# Mutating a minibinder against a Streptomyces TetR/AcrR regulator

Our starting design was a 90-residue helical minibinder that lay with its second and third helices against a TetR/AcrR family transcriptional regulator from Streptomyces. Every structure and binding effect here was computed, not measured.

The target: MPKQVDHRERREAIARALWRVVDLRGVQHLSLREIAREAGISHGQLQHYFASRQALLTFAMDFAAEQTTQRISRSLEQLGDPPHPRDVLRLTLTEMLPLHADARATSRMNAAYVLEALHDEEVLARTRDAMAQGRAQMEGLIRRAIADGHIDSTRDPATETDLLLALTGFATLIELRVIDPQDVLKAVDQHLDRLFDQ

The starting binder: MSVEELEEKVKELMKESAEDDDPRTKLVYLAAASYTIKNLLLEVAEELYDDEEEREKKYEKVKELEEEAIKAMKKAAEEVKEKKEEEEEE

Predicted complex (target, then binder):
Amino acid sequence: MPKQVDHRERREAIARALWRVVDLRGVQHLSLREIAREAGISHGQLQHYFASRQALLTFAMDFAAEQTTQRISRSLEQLGDPPHPRDVLRLTLTEMLPLHADARATSRMNAAYVLEALHDEEVLARTRDAMAQGRAQMEGLIRRAIADGHIDSTRDPATETDLLLALTGFATLIELRVIDPQDVLKAVDQHLDRLFDQ
Amino acid sequence: MSVEELEEKVKELMKESAEDDDPRTKLVYLAAASYTIKNLLLEVAEELYDDEEEREKKYEKVKELEEEAIKAMKKAAEEVKEKKEEEEEE
């Protein structure tokens, strides 16, 4: 029996340790030794699974995206069938904000990963692709909502997508603790109410 | 958008924030500026990929712009808190 399943489970456990370090201490001084300590393994054991800080960050980002998708899907199953596009957009936006531990860790990891793009072509390409894909998915939701009559047809889908993505800038204010997260949720809800108001 | 266009967009958003009287609206402009700064960092990486010296110079200027935005965020957040306290006392 091969050990490939055990290898994936070990990498996921290390990624979760990274999430805890990021959530508790931020991305400053994020090192493989510190992550290994949190995971309860040696530095050498961690290096067996990840050759570099970047490799671990990339895996952890992919794993976080998987978990976020699963959370959104589970939440949507508890809404109507089909779920209303306002609810889909709201869940998507709030998952991009650091409102709970996993989302906060993801937000902080995103910031560190963006800085890596300054020095790494693969990181830059991956980041650009992920942003383009996310933007296209959000614009598709808005276009469908317009076609179904939920959003006024005079609205420009590209512009409305940009305005929604701009709301994710509140992540910085939440992380700096300069705004009450409940006020951010009110702002999101007010904007969505205006977008869907006919 | 180019690096120059994104820089100007950040500056315009910060100017609109400074000129607005409503601190809650100021924070919306500053959130948009923060999002635009993230895009600006990626564009610096892409547009200046082959020029490390210029890329680093531009990154330092973007850091200065981000520091200005953070200062404005803290100021506007204090104004929101003060406005909420006044509303609750009435």

Below, residues numbered under 100 belong to the binder, and those above 100 to the target. At one end of the interface, L27, A31, S34 and Y35 from helix 2 covered the target's stretch from L165 to L173. At the other, L41, L42 and A45 met a patch including V114, L118, L124 and M131, while E43 and E46 formed salt bridges with R128. Helix 3 ran alongside, from R55 at L118 to K84 at D183.

## L42Q/E56A

Predicted engagement of the target waned sharply with L42Q/E56A. L42 had packed against V114, T127 and M131 and hydrogen-bonded to R128 through its backbone. Glutamine kept only T127 and M131, while L41 left V114 and E43 lost its salt bridge. Residue 56 went from grazing H119 to no steady contact. A polar amide in a greasy patch was the likelier culprit, and we kept the starting design.

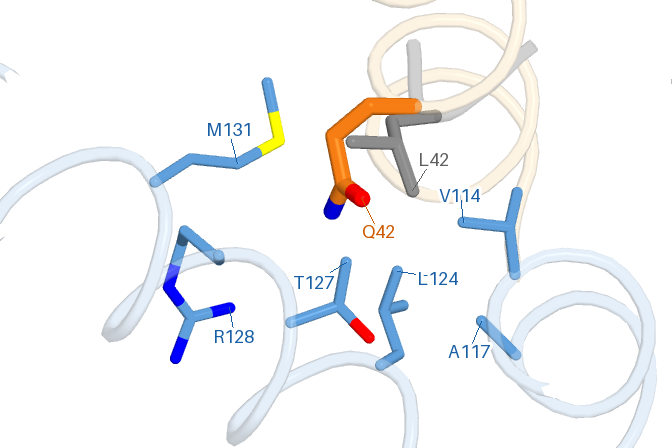
L42Q among the target's V114, T127, R128 and M131, with the old side chain gray, the new one orange and target residues blue. Throughout, dashed lines are the polar contacts of just the one model drawn; the discussion ignores those that don't recur across predictions.

## R24M/E78K

As a result of R24M/E78K, predicted affinity rose. Arginine had made no steady contact, whereas methionine packed on F170, a natural partner for a flexible, nonpolar chain. V28 also reached F170 and K38 reached M131, although Y59 left L115. Residue 78 stayed clear of the target, which suggested methionine mattered more. Both mutations were carried forward.

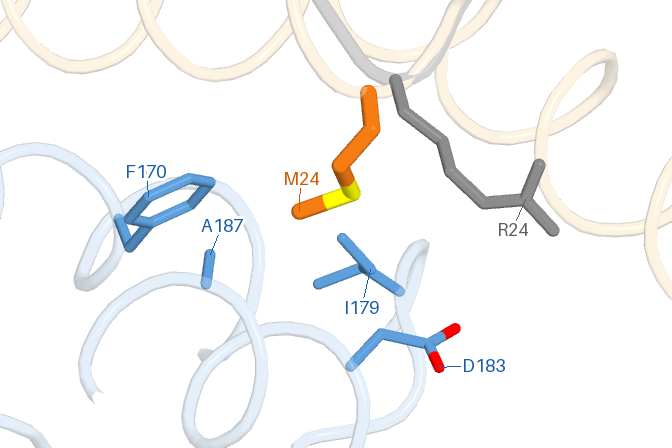
R24M with the target's F170, I179, D183 and A187.

## E46D/R55E

E46D/R55E raised the prospect of a large affinity loss. The shorter aspartate packed on L124 instead of bridging to R128. In helix 3, R55 had hydrogen-bonded to the backbone of L118, something glutamate, lacking a donor, could not reproduce. Either change might have been responsible, and neither was kept.

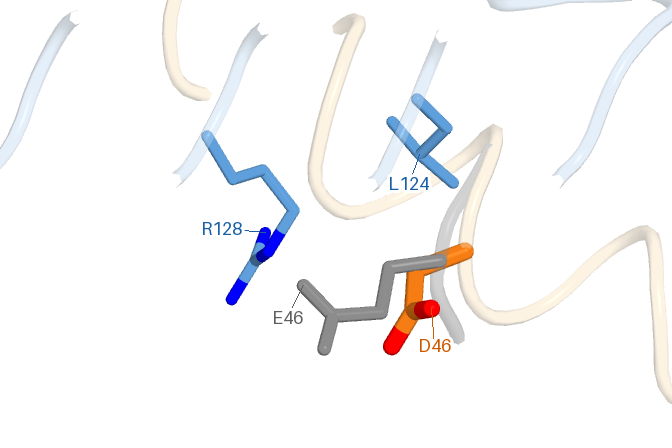
E46D beside the target's L124 and R128.

## M73L

The M73L variant's modelled grip was looser than before. Methionine in helix 3 had touched T172 and L173, but leucine reached only L173. Nearby, L27 moved from L173 to I179, and M24 lost F170. The branched chain may have disturbed its neighbours' packing, so methionine stayed.

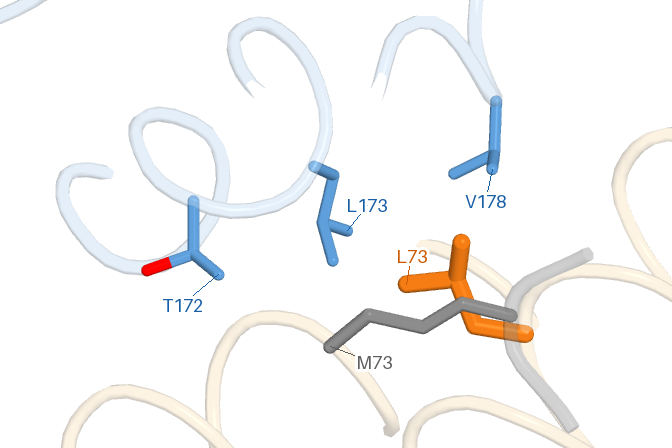
M73L with the target's T172, L173 and V178.

## A45V

Against the best design so far, A45V was computed to be strongly negative for binding. Alanine in helix 2 had nestled against L118 and L124, but with valine no reliable pose emerged. Presumably there was too little room for a branched side chain, and valine also suits helices less well. We kept alanine.

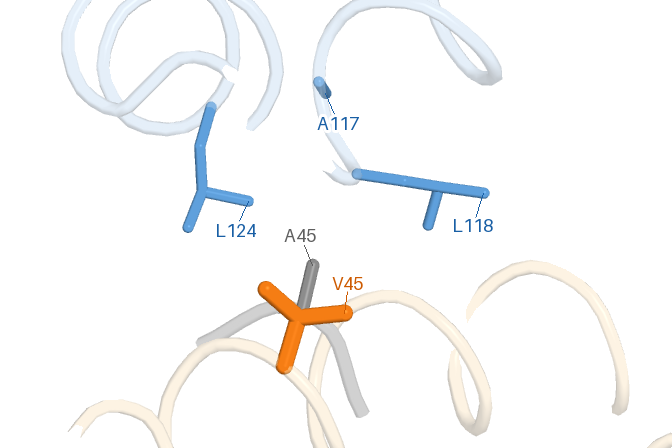
A45V near the target's A117, L118 and L124.

## Y35F/L42M

Per the model, binding after Y35F/L42M moved steeply downward. Phenylalanine covered L165 and A166 just as tyrosine had. Methionine kept T127 and M131 but traded L124 and R128 for V114 and A117, while K38 lost M131. Leucine's shape may have mattered as well as its greasiness, though the missing tyrosine hydroxyl could have contributed. Both mutations were dropped.

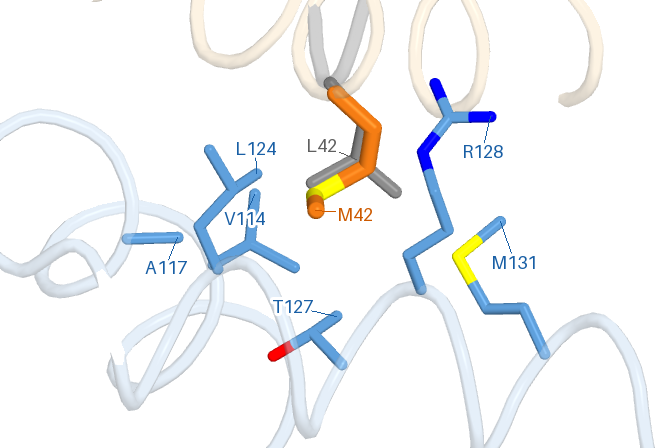
L42M among the target's V114, A117, L124, T127, R128 and M131.

## M24V

The M24V variant's predicted engagement fell away markedly. Valine made no steady contact where methionine had packed on F170, and V28 lost that ring too. Being nonpolar was apparently not enough without methionine's reach, so M24 remained.

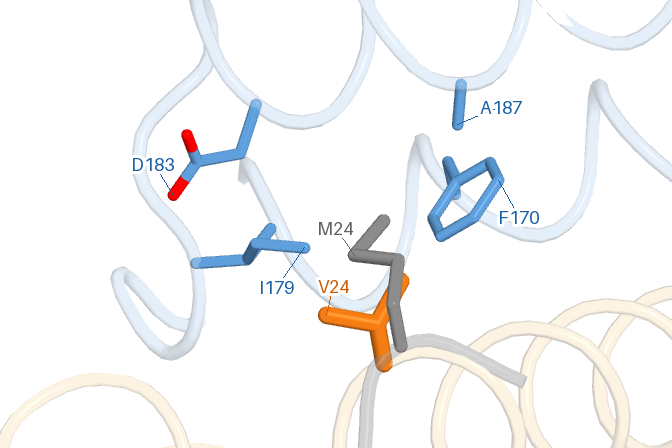
M24V with the target's F170, I179, D183 and A187.

## S34K

S34K brought a gain in predicted affinity. Serine had hydrogen-bonded to T172, and lysine both kept that bond and packed against the threonine. Farther off, Y59 regained L115. Lysine's long hydrocarbon stem probably added buried surface while its tip supplied the polar partner. With K34, this became the best design so far.

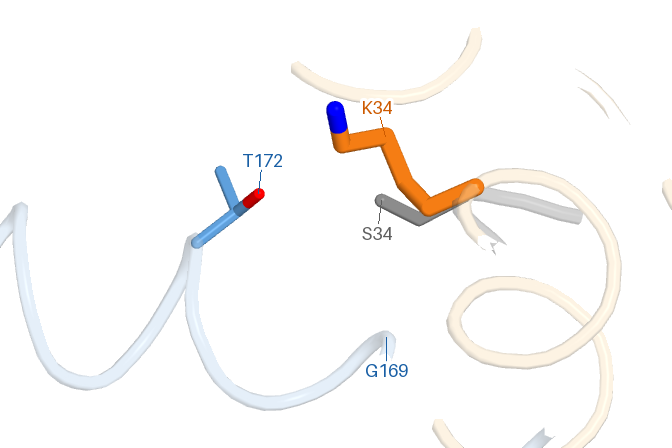
S34K next to the target's G169 and T172.

## E46D/E56K

E46D/E56K looked likely to leave affinity about where it was. Glutamate had rested on R128, whereas aspartate only brushed it and L124, and residue 56 lost its faint touch on H119. M24 gained D183, but L41 left V114, Y59 left L115, and R55 lost its bond to L118. The contacts did not explain so mild an outcome. We kept neither mutation, but the result cast suspicion on R55E in the earlier pair.

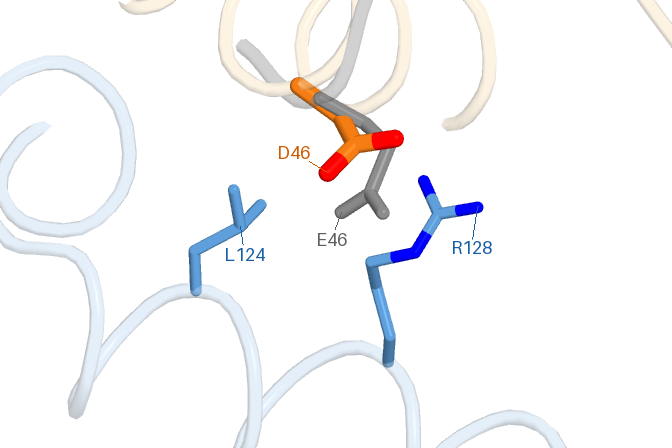
E46D with the target's L124 and R128.

## N39Q/R55N

With N39Q/R55N, the predicted grip was far looser. Residue 39 grazed M131 both before and after. Asparagine, much shorter than arginine, lost the bond to L118's backbone, and L41 and Y59 again left V114 and L115. Suspicion fell on position 55, yet the previous design had shed those same contacts harmlessly, so they could not be the whole explanation. The pair was set aside.

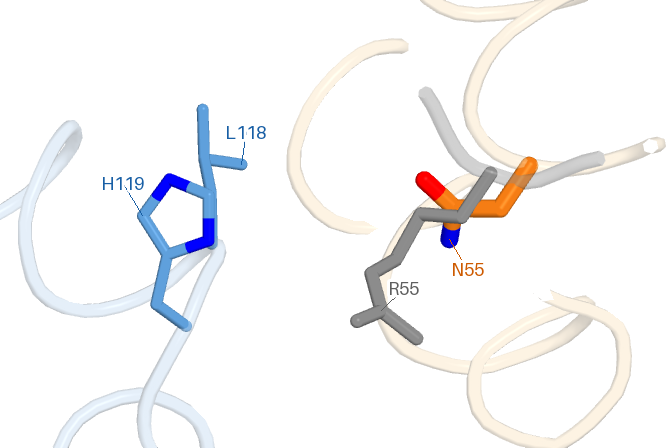
R55N beside the target's L118 and H119.

## Y49W

Compared with the best design so far, Y49W came out flat for computed binding. Tyrosine, in the loop between helices 2 and 3, had packed on E121, and tryptophan spread over H119, D120, E121 and L124. Covering this mostly polar edge perhaps offered little to a large aromatic ring. Tyrosine stayed in this round.

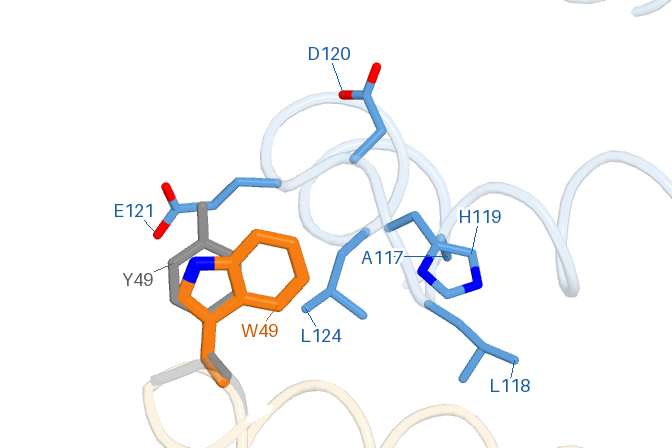
Y49W against the target's stretch from A117 to E121, and L124.

## L27Y/Y35K

Modelled binding dropped a long way after L27Y/Y35K. L27 had packed on F170 and L173, and Y35 on L165 and A166, but the variant had no dependable pose. Tyrosine may have crowded the first site, or lysine may have put a charge on the nonpolar second. We could not separate the two, and kept neither.

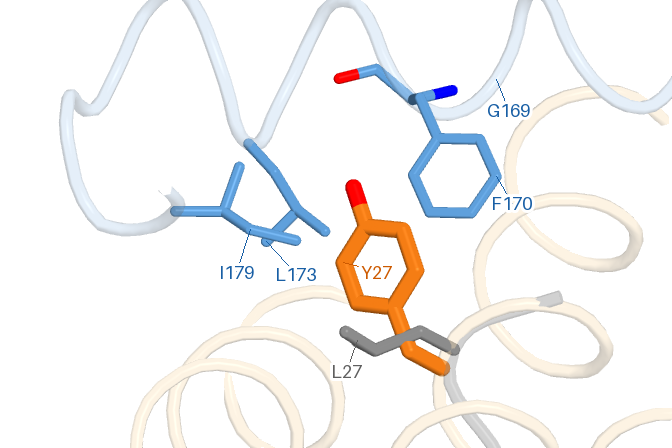
L27Y, laid onto the earlier design's pose, with the target's G169, F170, L173 and I179.

## V28N/Y49W

Predicted engagement intensified with V28N/Y49W. Valine had packed on F170, whereas asparagine hydrogen-bonded to H191, and tryptophan again spanned H119, D120, E121 and L124. K34 gained G169, and L42 shifted its packing from L124 to R128. Since Y49W alone had been neutral, the benefit probably came from V28N, by itself or in concert with tryptophan. Both were carried forward.

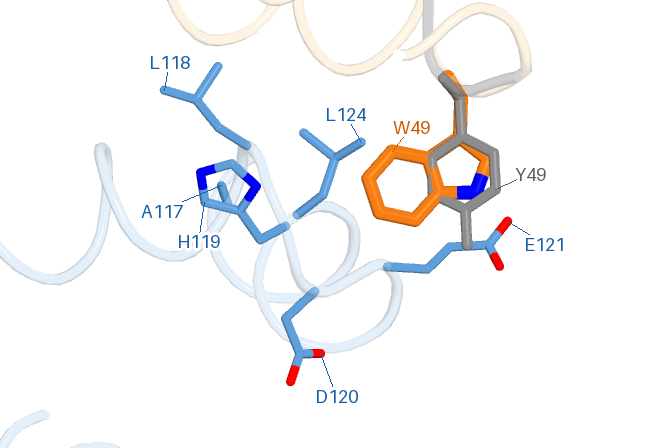
Y49W with the target's H119, D120, E121 and L124.

## M24I/K74E

M24I/K74E cost some predicted affinity. Isoleucine, like valine before it, failed to hold F170, and N28 lost its bond to H191. In helix 3, residue 74 went from skimming L173 and L176 to packing on V178. The loss fitted a need for methionine's reach, although K74E could have shared the blame. Neither was retained.

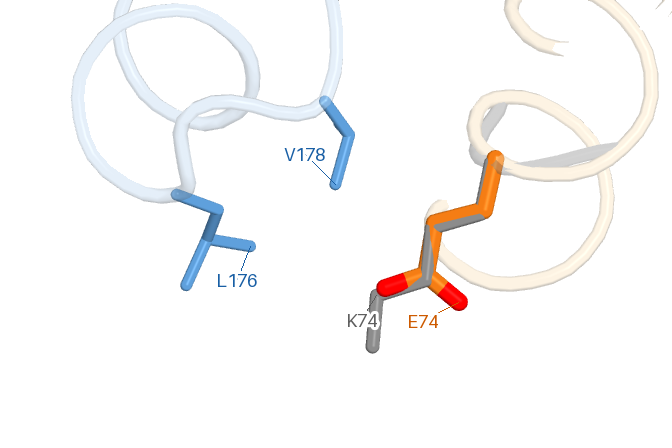
K74E near the target's L176 and V178.

## E43Q

For E43Q, the prediction pointed to little change in affinity. The salt bridge to R128 became a hydrogen bond, suggesting that a neutral polar partner could serve here. The bonds from N28 to H191 and from L42's backbone to R128 also vanished, so neither seemed indispensable. We left glutamate in place.

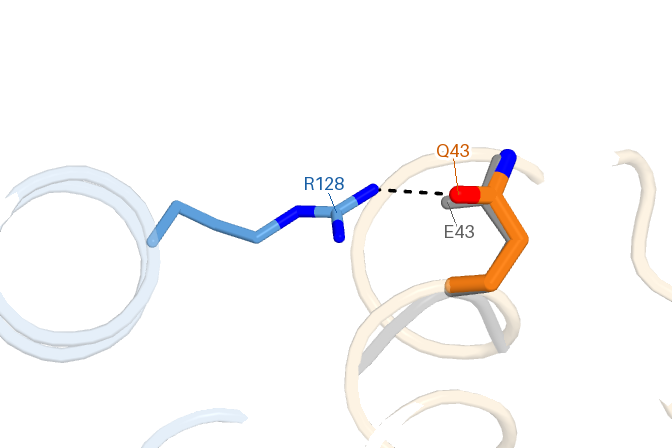
E43Q beside the target's R128.

## What the target wants

The best design overall carried R24M/V28N/S34K/Y49W/E78K. It was predicted to bind far better than the start, with a confidently modelled interface.

Its sequence: MSVEELEEKVKELMKESAEDDDPMTKLNYLAAAKYTIKNLLLEVAEELWDDEEEREKKYEKVKELEEEAIKAMKKAAKEVKEKKEEEEEE

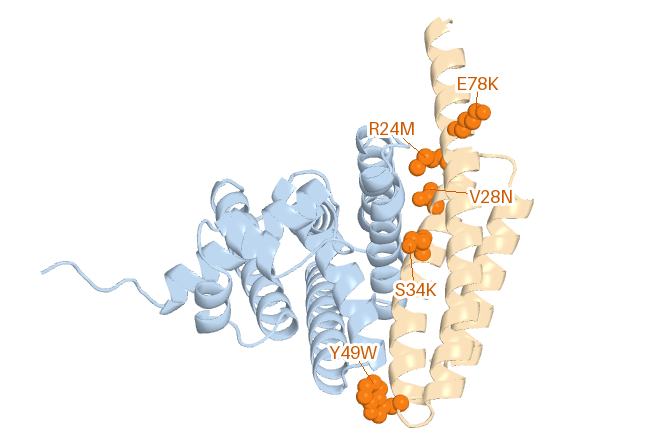
The whole final complex, with the target pale blue, the binder pale orange and side chains that differ from the start as orange spheres.

The predictions favored a helix 2 fitted closely to both ends of the site. Around the target's F170 and L173, they favored a long, flexible methionine at 24, supported by M73 from helix 3. L27 and Y35 seemed worth preserving, though they were only changed in pairs. Polar groups did well where they found partners: lysine at 34 for T172, and probably asparagine at 28 near H191.

At the other end, the predictions favored a small alanine at 45 against L118 and L124 and, on evidence from paired mutations, leucine at 42 and arginine at 55. There was more freedom around R128, where Q43 and D46 were tolerated, and in the loop, where either tyrosine or tryptophan served at 49.

They argued against branched replacements at 24 and 73, extra bulk at 45, and probably glutamine or methionine at 42 and shorter side chains at 55. Touching more of the target did not by itself improve predicted binding.